# A helical minibinder against Os02g0631100

The target was the rice protein Os02g0631100, or possibly one domain of it. Its binding site was a mostly helical surface, with nonpolar side chains bordered by polar and charged ones.

Target sequence: MDRGVELMGCVCRIKNCAVELLEMEEDLVIGMDDDDRDLFWSELQLKTTFLYIDLSRVISSSESDERREALTLLTNKLFYFLEELTDAVTSGSVSFTKLCYGDAAQALREVVAFLAPPQ

Starting binder sequence: SEDERRKLKKIAKEGVELLTEQGKKYVEENDKFKSEEEKKEFVEKFTETAKEAMDIGLKRGDDEKTLKLLIKELLPFFLR

Computed backbone of the complex, before any changes:
């Protein structure tokens, strides 16, 4: 298996997961019950795990120390905000959760932009 | 608690075993694999991914429901 093809698979999955994660904000509605919130929380943890696996593989496959360091910083920022978002979900405040979503979404777009070189 | 942590570690260990068998079943049921080496590489990579996913979940403090969801969804994720 060509390692370049496997790495492109990781990047493709990261981009797809990012789309799904951004779409999940639509599920945050005033009046969510505990079961809906639990499902949202579990789905968020699932996608965070998948992002971690694929980003870690892209980072360790980086050909330059400079690119590896840059992606590491962006990835650490992303997971910091995803953790805050996760905590916000457990608070039960939809408005606070949406605020945290904004920070996570921005960090996620920065990671995706870093991984999407000019064609 | 220690009892909950022990239960979660057991779920993760059994999850990796289950996922390994799912990977083996997948390669035997699909004609995409042209050699026994290709089948072995797939199962090894998928098993490595399963161990990593369970380790992440345990270190993050995921509950039983979330670990079981990870176990359920890992093969679909790996095949994307």
């Amino acid at each position: 298996m060509d390692r370049g093809v496997e790495l492109m698979g990781c990047v493709c999955r990261i981009k797809n997961c990012a789309v799904e994660l951004l779409e999940m904000e639509e599920d945050l509605v005033i009046g969510m019950d505990d079961d809906d919130r639990d499902l949202f929380w579990s789905e968020l943890q699932l996608k965070t795990t998948f992002l971690y696996i694929d980003l870690s593989r892209v980072i360790s496959s980086s050909e330059s120390d400079e690119r590896r360091e840059a992606l590491t910083l962006l990835t650490n920022k992303l997971f910091y905000f995803l953790e805050e978002l996760t905590d916000a979900v457990t608070s039960g405040s939809v408005s606070f959760t949406k605020l945290c979503y904004g920070d996570a979404a921005q960090a996620l777009r920065e990671v995706v932009a870093f991984l999407a070189p000019p064609q | 608690s220690e009892d909950e942590r022990r239960k979660l570690k057991k779920i993760a260990k059994e999850g990796v075993e289950l996922l390994t068998e799912q990977g083996k079943k997948y390669v035997e049921e699909n004609d995409k694999f042209k050699s026994e080496e290709e089948k072995k590489e797939f199962v090894e990579k998928f098993t490595e991914t399963a161990k990593e996913a369970m380790d992440i979940g345990l270190k993050r403090g995921d509950d039983e429901k979330t670990l079981k969801l990870l176990i359920k969804e890992l093969l679909p994720f790996f095949l994307r």

The 80-residue minibinder laid its second and third helices across target L46, T49, F50, Y52 and I53. All structures here were modeled, and every effect on binding is a prediction, not a measurement. Each mutant was made from, and compared with, the working design, meaning the best one so far. Residues belong to the binder unless labeled as the target's.

## Helix 2 and its neighbors

R60Y+K65Q, in helices 2 and 3, sharply decreased predicted affinity. R60 had hydrogen-bonded to target T49 and the backbone of target Q45, whereas K65 had only grazed the surface. The mutant could not be placed reliably on the target, and neither substitution could be singled out.

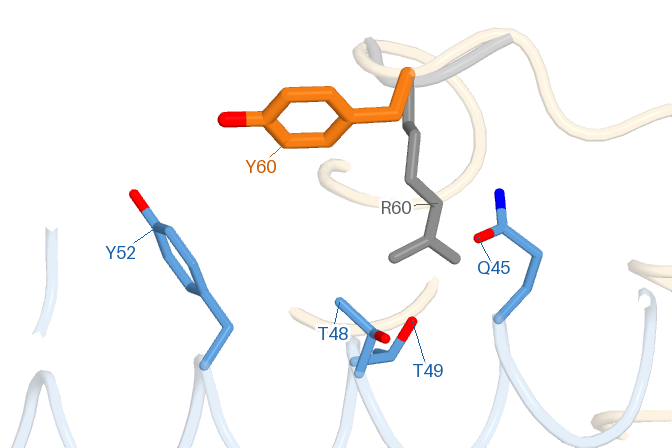
R60Y overlaid on the earlier pose, with the old side chain gray, the new one orange, and target Q45, T48, T49 and Y52 blue. Throughout, dashed lines are the polar contacts of just the one model drawn; only those that persist from model to model count as bonds in the text.

With R60H+T66H, predicted affinity also decreased greatly. T66, in helix 3, had formed a hydrogen bond with target S42 and rested against target Q45. Histidine is shorter than arginine and bulkier than threonine, so either site may have fitted poorly, but no dependable binding geometry emerged.

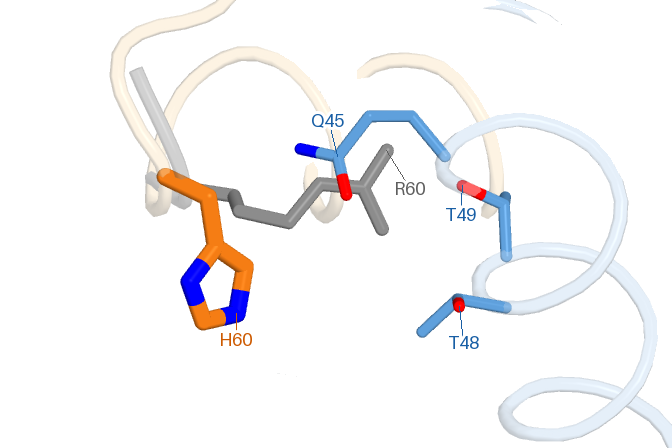
R60H superimposed on the earlier pose beside target Q45, T48 and T49.

E52S, in helix 2, left predicted affinity about the same and was not kept. Glutamate had touched target I53 and formed a salt bridge with target R57, while serine made no lasting contact. That ion pair apparently contributed little, as is common when water competes for the charges.

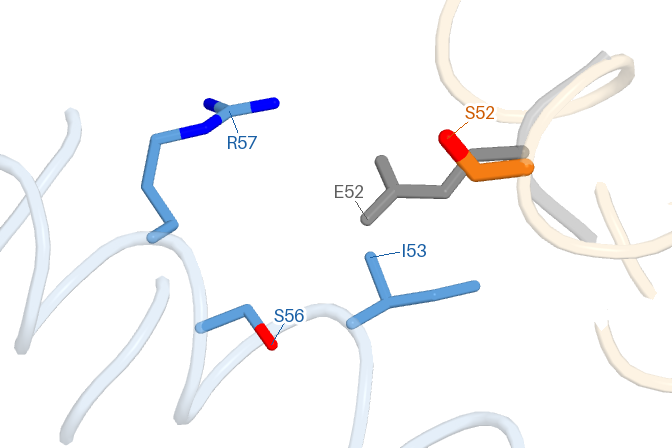
E52S with target I53, S56 and R57.

The helix 3 pair K65Q+E73Q caused a large decrease in predicted affinity. E73 had lain against target L46, and K65 had been peripheral. The mutant's placement was uncertain, and these modest contacts did not explain so large a loss.

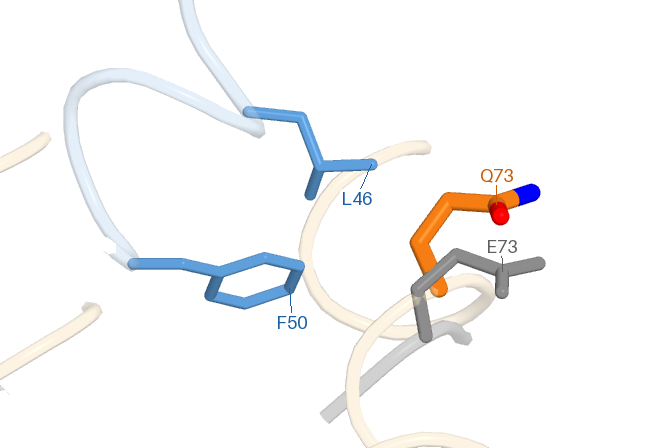
E73Q laid onto the earlier pose near target L46 and F50.

I56S+D63E, in helix 2 and the following loop, decreased predicted affinity steeply. I56 had nestled among target T49, Y52 and I53, while D63 had only brushed target W41. Losing a branched hydrophobic side chain was the likelier cause, although the substitutions were not separated and no convincing complex emerged.

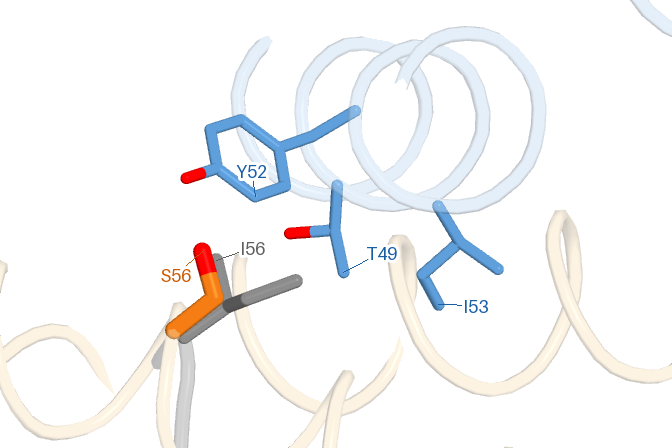
I56S overlaid on the earlier pose with target T49, Y52 and I53.

## The C-terminus and the central helical face

R80Q, at the binder's last residue, increased predicted affinity. Arginine had contacted target R13 and formed a salt bridge with target E20, and glutamine kept only the first contact. Removing a positive charge beside target R13 may have outweighed the lost pairing. This mutant became the working design.

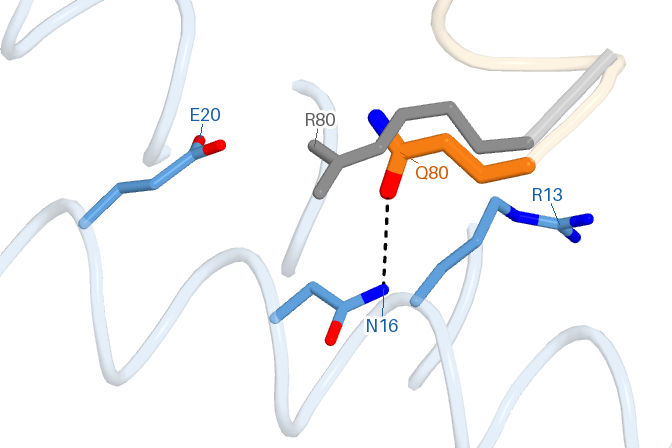
R80Q beside target R13, N16 and E20.

For R60Q+L69Q, predicted affinity decreased sharply. Besides replacing the hydrogen-bonding arginine, this mutant put an amide in helix 3 where leucine had covered target S42 and L46. A polar group probably suited the target leucine poorly, but there was no trustworthy pose and no test of L69Q alone.

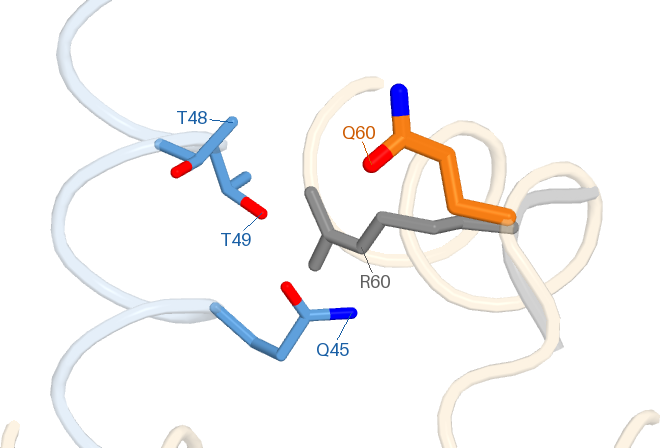
R60Q superimposed on the earlier pose near target Q45, T48 and T49.

E52W increased predicted affinity and was carried forward. Tryptophan gave up the salt bridge to target R57 but spread across target Y52, I53, S56 and R57. Its broad ring plausibly buried more surface, enough to offset a lost contact between binder L70 and target T49.

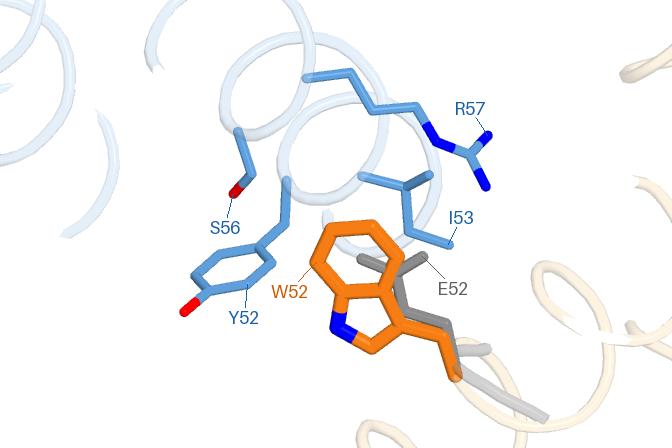
E52W with target Y52, I53, S56 and R57.

T49K, in helix 2, produced a large decrease in predicted affinity. The binder's threonine had sat against target I53 and hydrogen-bonded to target R57. A longer, positive side chain could have crowded this spot or repelled the arginine, though the mutant's position was too uncertain to tell.

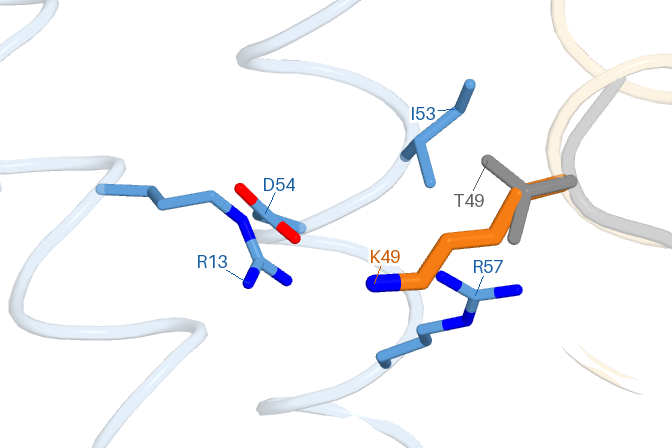
T49K laid onto the earlier pose among target R13, I53, D54 and R57.

## The end of helix 3 and the connecting loop

After F78Q, near the end of helix 3, predicted affinity decreased greatly. Phenylalanine had only skimmed target R13 and R57, and glutamine held no stable contact. Yet the binder shifted, losing contacts from D62 to target Q45 and from T66 to target S42. The ring may have supported the binder's own fold or orientation.

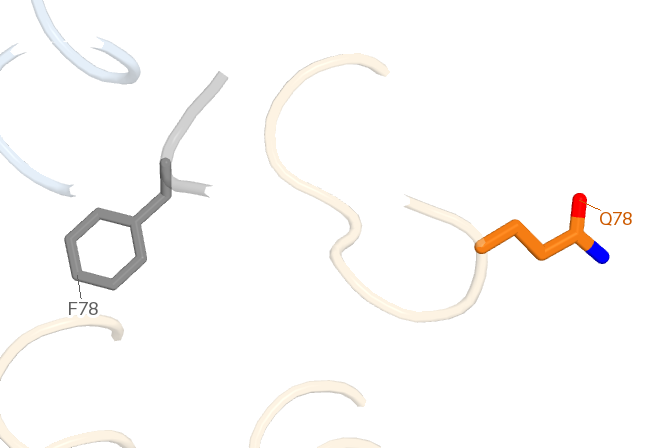
F78Q with the earlier binder overlaid on the new pose and no target residue near enough to draw.

W52E+F77Y left predicted affinity essentially unchanged and was not adopted. Position 52 returned to its salt bridge with target R57. In helix 3, tyrosine retained phenylalanine's contacts with target R13 and F50, reached target C17, and added hydrogen bonds to target D54 and the backbone of target F50. Since tryptophan had outperformed glutamate, tyrosine probably compensated for its removal.

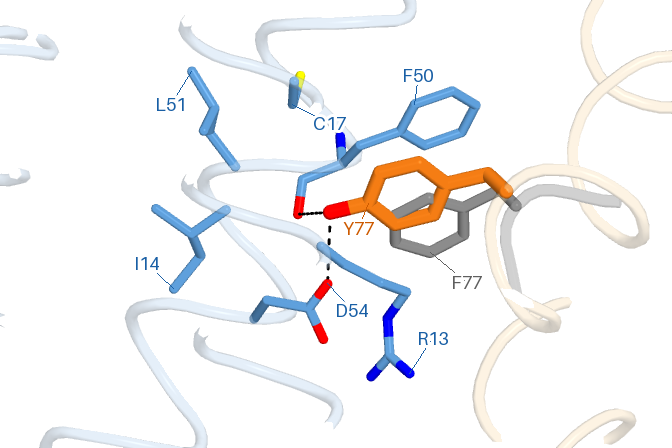
F77Y with target R13, C17, F50 and D54.

D62M+F77R brought an increase in predicted affinity. In the loop, methionine lay against target Q45, to which aspartate had hydrogen-bonded. R77 stayed against target F50 and paired with target E20, despite approaching the positive target K47. Elsewhere, E48 gained a salt bridge to target R57, and R60 rearranged its contacts. Both substitutions entered the working design, with their separate contributions unknown.

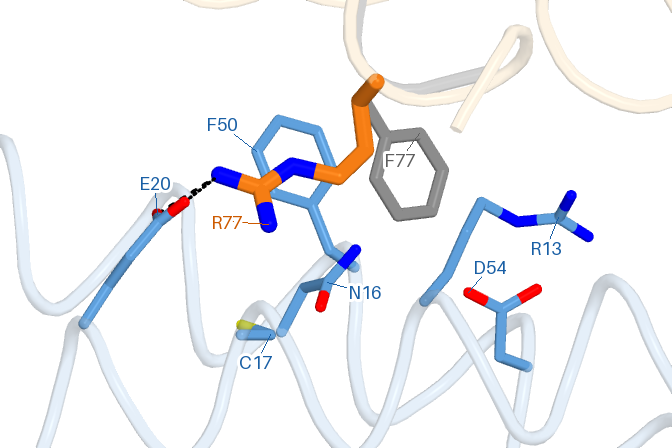
F77R among target R13, N16, E20 and F50.

## Packing and polar contacts across both helices

T49G+L74K decreased predicted affinity drastically. Glycine removed the side chain that had met target I53 and R57, and it tends to destabilize helices. Lysine brought a charge to helix 3 where leucine had touched target F50. Either could have accounted for the lack of a well-defined complex.

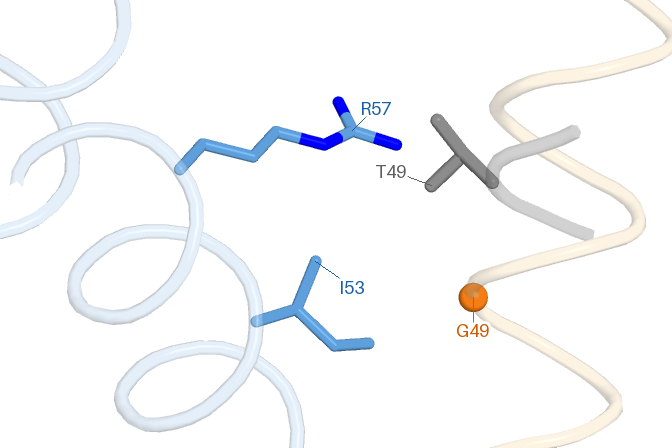
T49G beside target I53 and R57.

With R60N, predicted affinity held roughly steady, and arginine was retained. R60 had hydrogen-bonded to target Q45, contacted target T48 and paired with target E83, whereas asparagine scarcely reached target Q45. Those interactions therefore seemed dispensable, at least in this background. The earlier losses involving R60 may have reflected the accompanying substitutions, the particular replacements or the different surroundings.

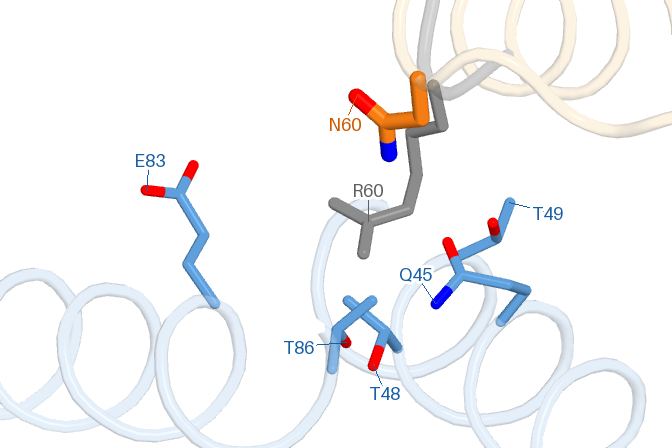
R60N with target Q45, T48, T49 and E83.

R77Y likewise made little difference to predicted affinity and was set aside. Tyrosine traded the salt bridge with target E20 for hydrogen bonds to target D54 and the backbone of target R13, while still touching target F50. This position apparently accepted different polar partners alongside that shared packing.

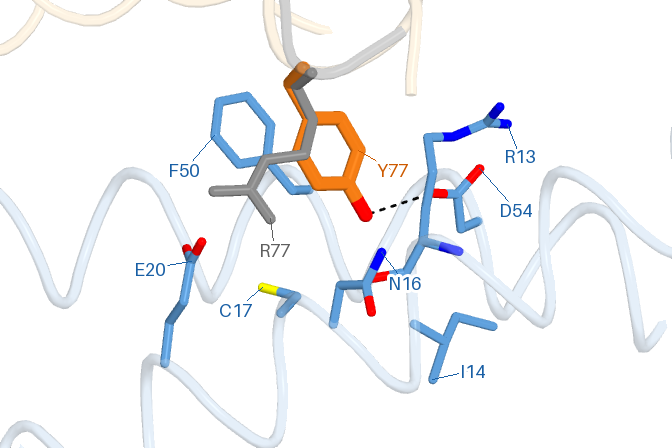
R77Y near target R13, E20, F50 and D54.

E41D+L70I, in helices 2 and 3, led to a large decrease in predicted affinity. The shorter aspartate lost glutamate's hydrogen bond to the backbone of target M1. Leucine had spanned target L46, T49 and F50, but isoleucine reached only the first. Both substitutions preserved chemical class, which suggested that length or branching mattered at one or both sites.

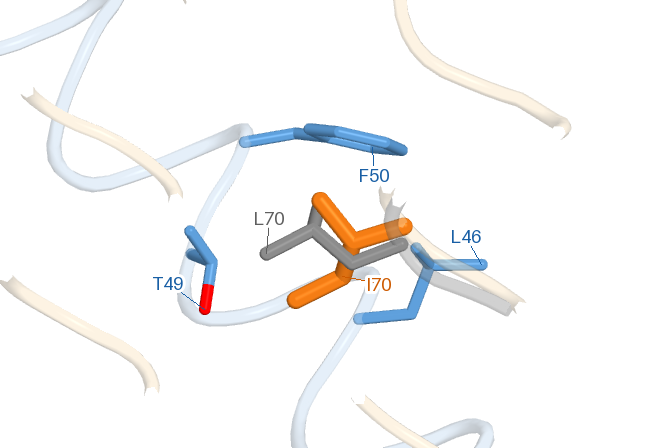
L70I with target L46, T49 and F50.

For W52D+M62H, predicted affinity decreased steeply. Aspartate replaced tryptophan's broad packing with a salt bridge to target R57. Histidine maintained the loop's contact with target Q45 and added a hydrogen bond to target T49. The new polar interactions apparently could not replace the lost nonpolar surface, although neither substitution was tested alone.

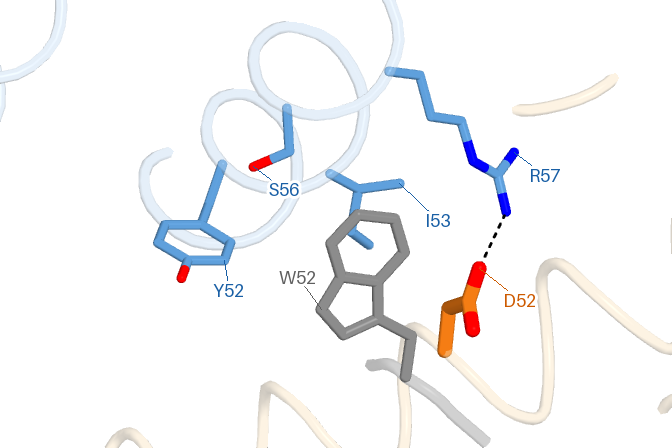
W52D beside target Y52, I53, S56 and R57.

L70E decreased predicted affinity by a wide margin. Glutamate still touched target L46 but lost target T49 and F50. The binder also moved, separating its W52 from target Y52 and its T49 from target I53. The cost of burying a carboxylate on a largely nonpolar patch was a likely cause.

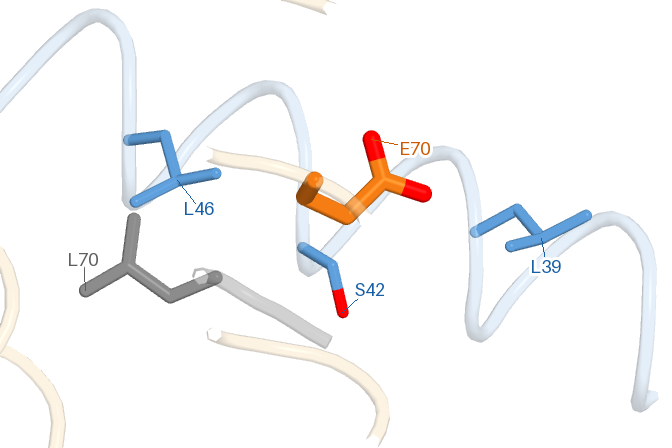
L70E with the earlier binder laid onto the new pose, near target L39, S42 and L46.

## The whole interface

The best design overall carried E52W+D62M+F77R+R80Q, and its predicted affinity was far above that of the start. Its interface was modeled with confidence.

Final binder sequence: SEDERRKLKKIAKEGVELLTEQGKKYVEENDKFKSEEEKKEFVEKFTETAKWAMDIGLKRGMDEKTLKLLIKELLPRFLQ

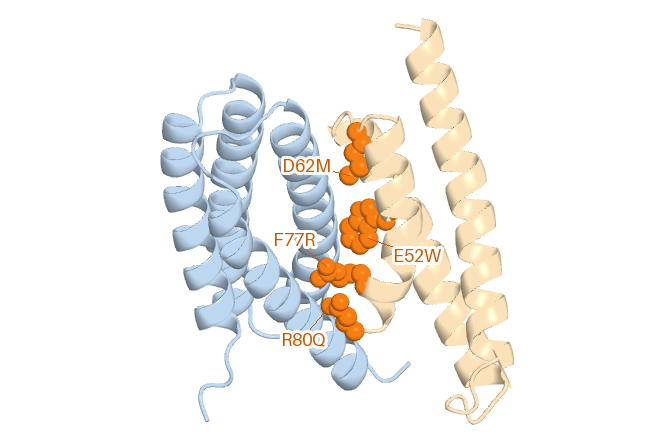
The final complex, with the target pale blue, the binder pale orange and the side chains that differ from the start as orange spheres.

The predictions favored close nonpolar packing over target L46, T49, F50, Y52 and I53. The clearest cases were tryptophan at binder position 52 and leucine at 70, together with a small, hydrogen-bonding threonine at 49 beside target I53 and R57. Binder I56, L69 and L74 extended this face, though the evidence for them came only from paired substitutions. Phenylalanine was preferred to glutamine at 78 despite its sparse contact.

Around that center, the models favored neutral glutamine at binder position 80, and methionine at 62 combined with arginine or tyrosine at 77, either of which could touch target F50 while reaching a polar partner. Position 60 accepted arginine or asparagine in the final background. The predictions argued against lysine at 49, glutamate at 70 and, more tentatively, any polar replacement within the hydrophobic face. They also gave little reason to preserve a salt bridge at the expense of broad packing.